Engineer: The target is a DUF86 domain-containing protein from Herbaspirillum: MLNSHAQDIASRYMLIVTRLAEMAGANLIVGDLVRAATRNCLVAMHAAGAECAEIRRWVGGLIGEHISSSAIPNARAMDTWVNARNHMEFLLFIEEHDELAGRAGFNAQRAKTFH

The starting antibody Fv, numbered sequentially along each chain, is: VH: EVKLEESGGGLVQPGGSMKLSCAASGFYFSFSSMDWVRQSPEKGLEWVAEIESSSFGYAIHYAESVKGRFTVSRDDSKSSVYLQMNSLRAEDTGIYYCSGDSSEYWGQGTLVTVSA VL: QVVLTQSPGIMSASPGEKVTITCSASSSTYFLYWFQQKPGTSPKLWIYSNSFLESGVPARFRGSGSGTSYSLTISRMEAEDAATYYCQQSVYSPKTFGGGTKLEIK

Where does it sit?

Analyst: On a mostly helical surface with a loop at target Leu28 to Val30. VL covers that loop and nearby Met23 and Leu33, while VH meets Asp32, Arg35, Asn83 and Phe90. The structures are models, so every effect on binding is computed rather than measured.

Engineer: What does VH F31R do in CDR-H1?

Analyst: It is predicted to be tolerated, with no clear gain, so the starting design remains the current lead. Arginine rests against target Phe90 as phenylalanine does, plausibly because its long, flat-tipped side chain can also lie along a ring.

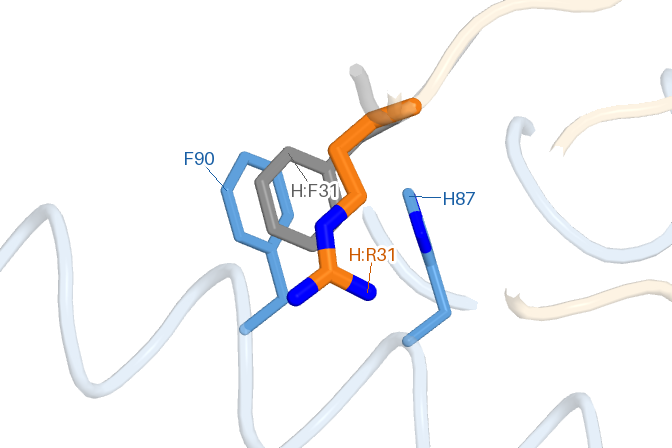
VH F31R near target His87 and Phe90, with the old side chain gray, the new one orange and target residues blue. The close-ups each come from a single predicted structure, whose polar contacts are dashed; the text counts only contacts that most of the models share.

Engineer: And VH F56L in CDR-H2, with framework swap VL Y48H?

Analyst: Predicted binding is weaker, and the lead stays. VH Phe56 lies against target Gly31, Val34, Arg35 and Asn83, whereas VL Tyr48 has no consistent contact. Leucine may cover that patch less well, but the mutant cannot be placed reliably and neither swap is isolated.

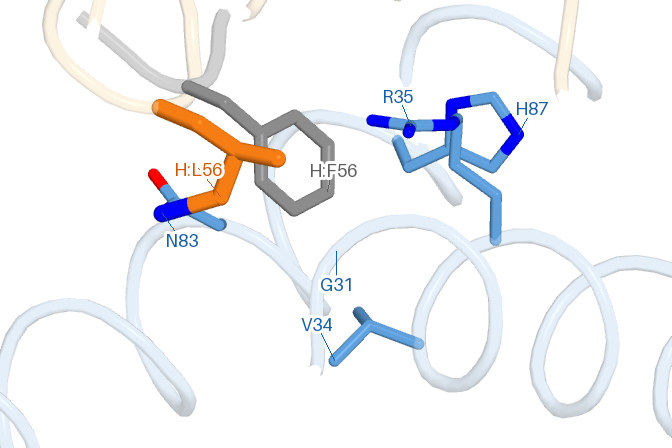
VH F56L with target Gly31, Val34, Arg35, Asn83 and His87.

Engineer: What about VL S49M in CDR-L2?

Analyst: This mutant scores above the start and becomes the current lead. Serine makes no lasting contact, while methionine just reaches target Leu33 and Ala36. A longer nonpolar side chain probably suits that hydrophobic spot, though the contact is light.

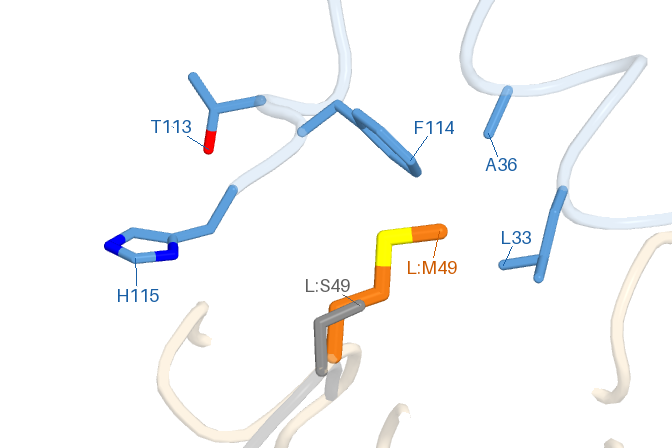
VL S49M with target Leu33, Ala36, Thr113, Phe114 and His115.

Engineer: Suppose we combine VH F31M and VH F56E.

Analyst: The pair is predicted to be very damaging and is dropped. VH Met31 still meets target Phe90. VH Glu56 gives up the ring's broad packing for a salt bridge to target Arg35, and VH Glu52 loses its own bridge to that arginine. The exchange looks poor, although the methionine may contribute too.

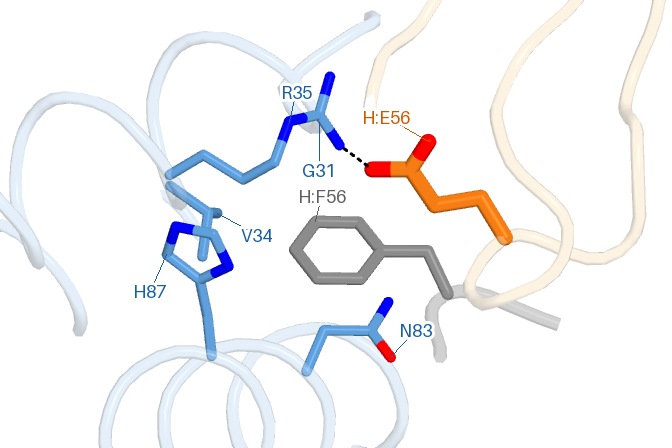
VH F56E with target Gly31, Val34, Arg35, Asn83 and His87.

Engineer: How does VH S102N fare in CDR-H3?

Analyst: It is predicted to strengthen binding and joins VL Met49 in the current lead. Both residues press against target Asp32 and hydrogen-bond to it, but with asparagine the bond involves backbone, perhaps a better geometry. The gain comes even though VH Ser33 loses its bond to target Arg35 and VH Phe56 loses contact with target Val34 and Arg35.

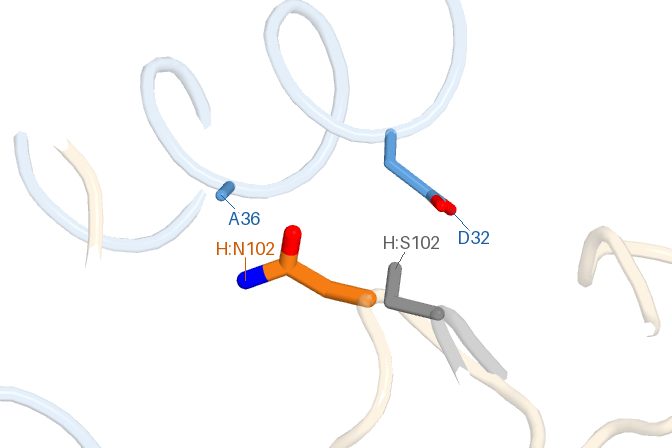
VH S102N with target Asp32 and Ala36.

Engineer: What if VH F31R comes with VL E54A in CDR-L2?

Analyst: Predicted binding is stronger, so both enter the current lead. VH Arg31 keeps the contact with target Phe90, and VL position 54 has no regular partner before or after. The contacts don't explain the gain. Both swaps make the binder more positive, which might matter, but F31R alone is neutral in the starting design and E54A is never seen alone.

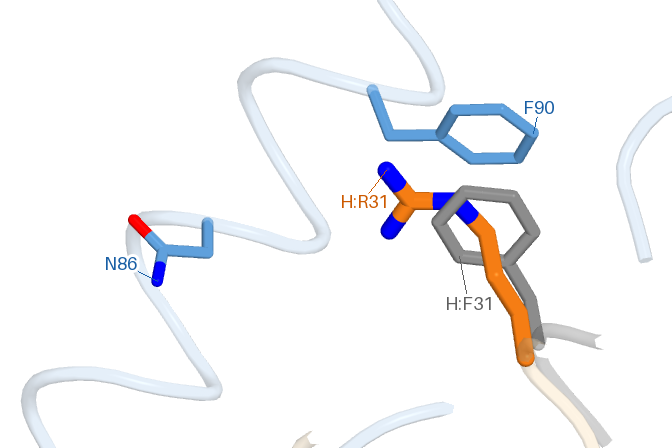
VH F31R with target Asn86 and Phe90.

Engineer: And VH S55A in CDR-H2?

Analyst: It scores about level with the lead, which keeps serine. Alanine loses the side-chain hydrogen bond to target Asn83 but retains the backbone one, suggesting the hydroxyl is dispensable.

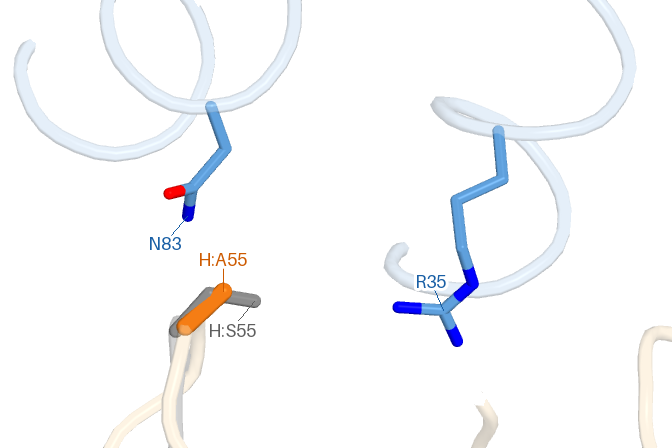
VH S55A with target Arg35 and Asn83.

Engineer: What happens with the reversal VH N102S?

Analyst: This mutant is expected to be a weaker binder, so asparagine stays. Serine still touches target Asp32, but the backbone hydrogen bond disappears, supporting the idea that this bond is what asparagine adds.

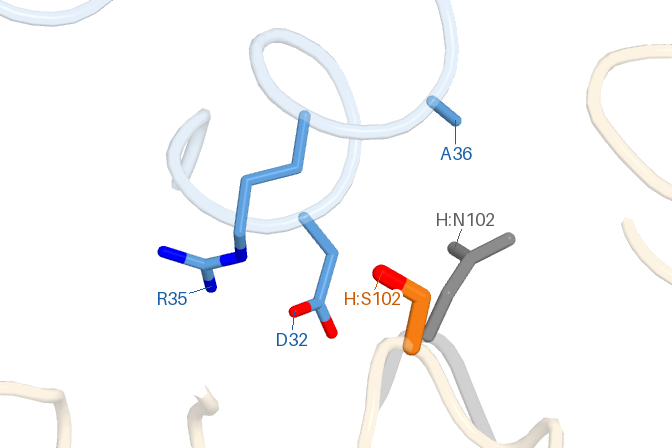
VH N102S with target Asp32, Arg35 and Ala36.

Engineer: How about VH S55A together with VL V91P in CDR-L3?

Analyst: It scores far below the lead and is set aside. In the lead, VL Val91 contacts target Met23 and forms a backbone-to-backbone hydrogen bond with target Ile29. The mutant has no dependable pose. Since S55A alone is tolerated, proline is the likely cause: it lacks an amide hydrogen and restricts the backbone, either of which could spoil that pairing.

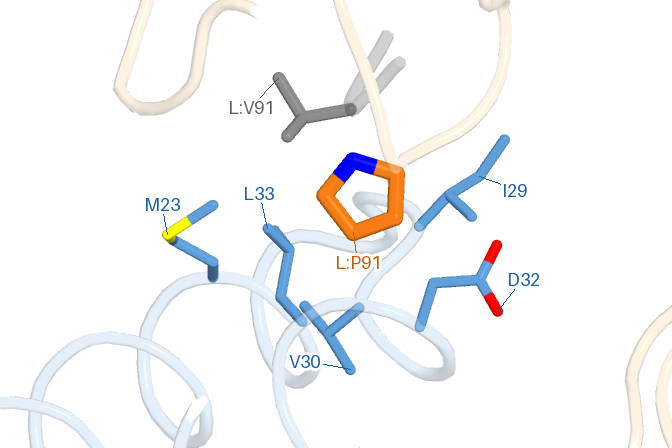
VL V91P, laid onto the lead's pose, with target Met23, Ile29, Val30, Asp32 and Leu33.

Engineer: What does VH Y105Q do in CDR-H3?

Analyst: Predicted binding is essentially unchanged, and tyrosine stays. Tyrosine has no stable target contact and glutamine only grazes target Lys112, so this position appears peripheral.

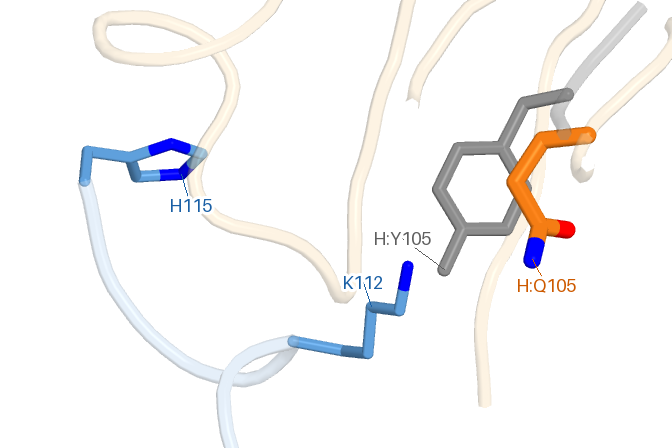
VH Y105Q with target Lys112 and His115.

Engineer: And reverting both VH N102S and VL M49S?

Analyst: That is predicted to weaken binding greatly, so the lead stands. The pose moves, and VH Ser102 hydrogen-bonds to target Asp32 without asparagine's backbone bond. VL Ser49 loses methionine's packing on target Leu33, VL Tyr33 also leaves Leu33, and VL Tyr48 leaves target Ala36. The drop exceeds that of N102S alone, suggesting methionine helps seat VL.

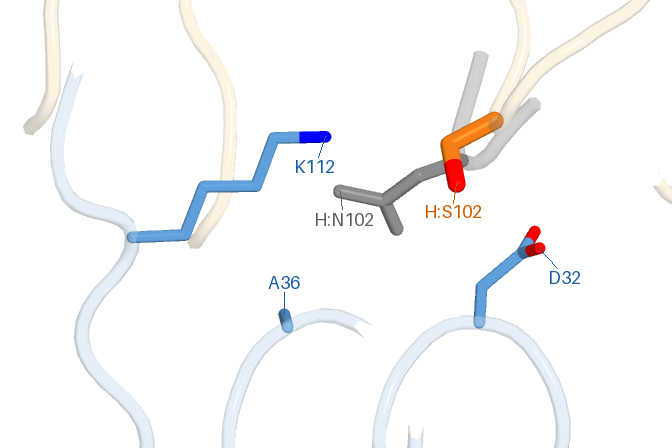
VH N102S with target Asp32, Ala36 and Lys112.

Engineer: What about VL S55A in CDR-L2?

Analyst: The swap is predicted to be tolerated without benefit, and is not kept. Serine brushes target Lys112, while alanine brushes target Gln109. Such glancing contacts probably contribute little.

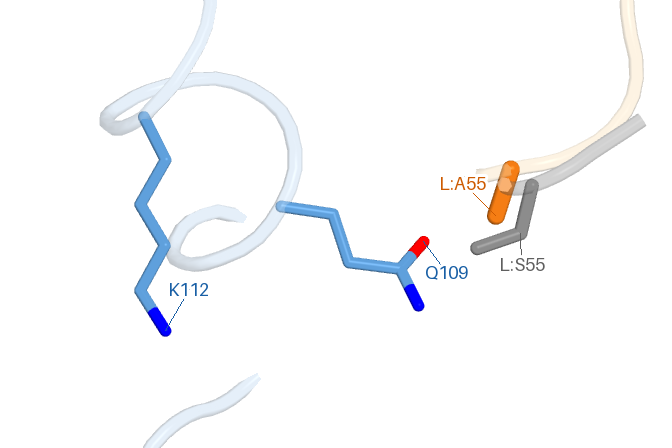
VL S55A with target Gln109 and Lys112.

Engineer: Take VH E52P in CDR-H2 with VL K95I in CDR-L3.

Analyst: This mutant is expected to be a far weaker binder, leaving the lead in place. VH Glu52 forms a salt bridge with target Arg35, despite lying near the like-charged Asp32, and VL Lys95 rests on target Ile29. Proline removes the bridging charge and may distort the loop, while isoleucine is shorter and more branched than lysine. With no trustworthy pose, their effects cannot be separated.

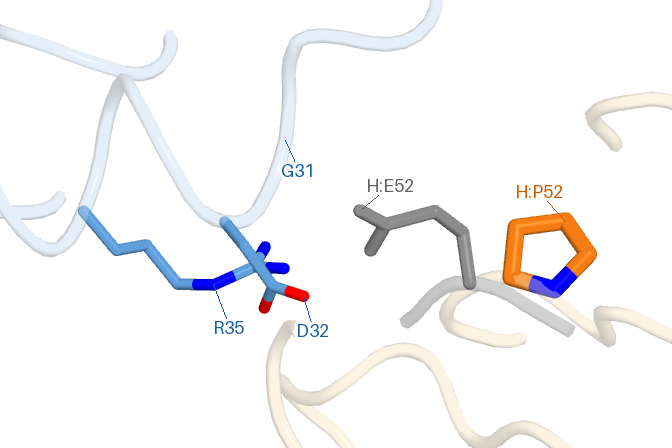
VH E52P, laid onto the lead's pose, with target Gly31, Asp32 and Arg35.

Engineer: How do VL Y48Q and, in CDR-L3, VL S90E fare together?

Analyst: Predicted binding is much weaker, and neither is kept. In the current lead, VL Tyr48 lies against target Ala36 and Asn40 and hydrogen-bonds to Asn40; glutamine scarcely reaches them. VL Ser90 only skims target Ile29, whereas glutamate contacts target Leu33 and brings negative charge beside target Asp32. VH Asn102 also loses its backbone bond. Lost packing and repulsion could both outweigh the new contacts, which include VL Lys95 bridging to target Asp32 and VL Met49 meeting target Ala37.

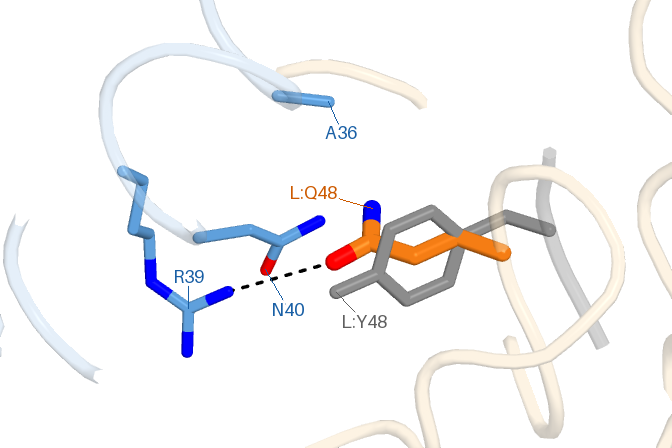
VL Y48Q with target Ala36, Arg39 and Asn40.

Engineer: And VH F56G?

Analyst: It is predicted to be severely damaging, so phenylalanine stays. The lead's ring covers target Gly31 and Asn83; with glycine, no convincing pose emerges. Glycine removes that surface and may loosen the loop. This swap isolates the position, and it fits the losses in the leucine and glutamate mutants.

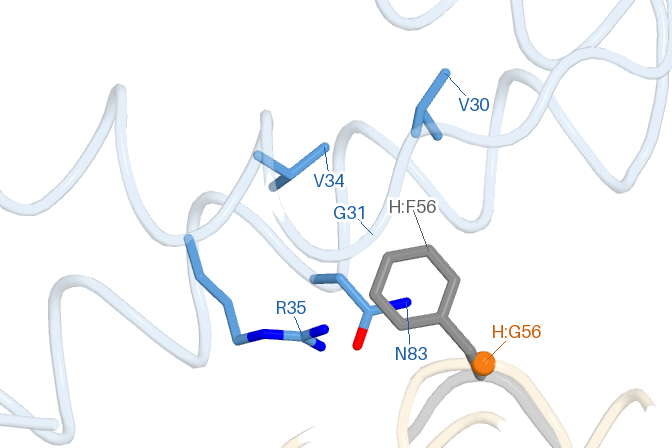
VH F56G, laid onto the lead's pose, with target Val30, Gly31, Val34, Arg35 and Asn83.

Engineer: Which design comes out best overall?

Analyst: The one carrying VH F31R, VH S102N, VL S49M and VL E54A. Its predicted binding is far stronger than the start's, with a confidently modelled interface: VH: EVKLEESGGGLVQPGGSMKLSCAASGFYFSRSSMDWVRQSPEKGLEWVAEIESSSFGYAIHYAESVKGRFTVSRDDSKSSVYLQMNSLRAEDTGIYYCSGDNSEYWGQGTLVTVSA VL: QVVLTQSPGIMSASPGEKVTITCSASSSTYFLYWFQQKPGTSPKLWIYMNSFLASGVPARFRGSGSGTSYSLTISRMEAEDAATYYCQQSVYSPKTFGGGTKLEIK

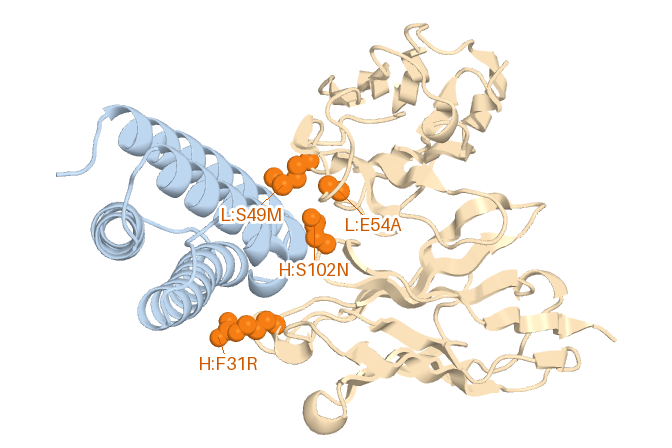
The whole final complex, with the target pale blue, the binder pale orange and side chains that differ from the start as orange spheres.

Engineer: So what does this target want from a binder?

Analyst: The predictions favor an aromatic ring at VH 56 over target Gly31 and Asn83, asparagine at VH 102 bonding to target Asp32, and a long nonpolar side chain at VL 49 against target Leu33. They also favor preserving VL Val91's backbone pairing with target Ile29. Less certainly, since the evidence comes from paired swaps, they support VH Glu52 opposite target Arg35, VL Lys95 on target Ile29 and VL Tyr48 at target Asn40.

VH Arg31 and VL Ala54 are favored as a pair, while VH 55, VH 105 and VL 55 accept the swaps tried. The predictions argue against replacing VH Phe56 with something smaller or acidic, and caution against proline at VL 91 or VH 52 and more negative charge beside target Asp32.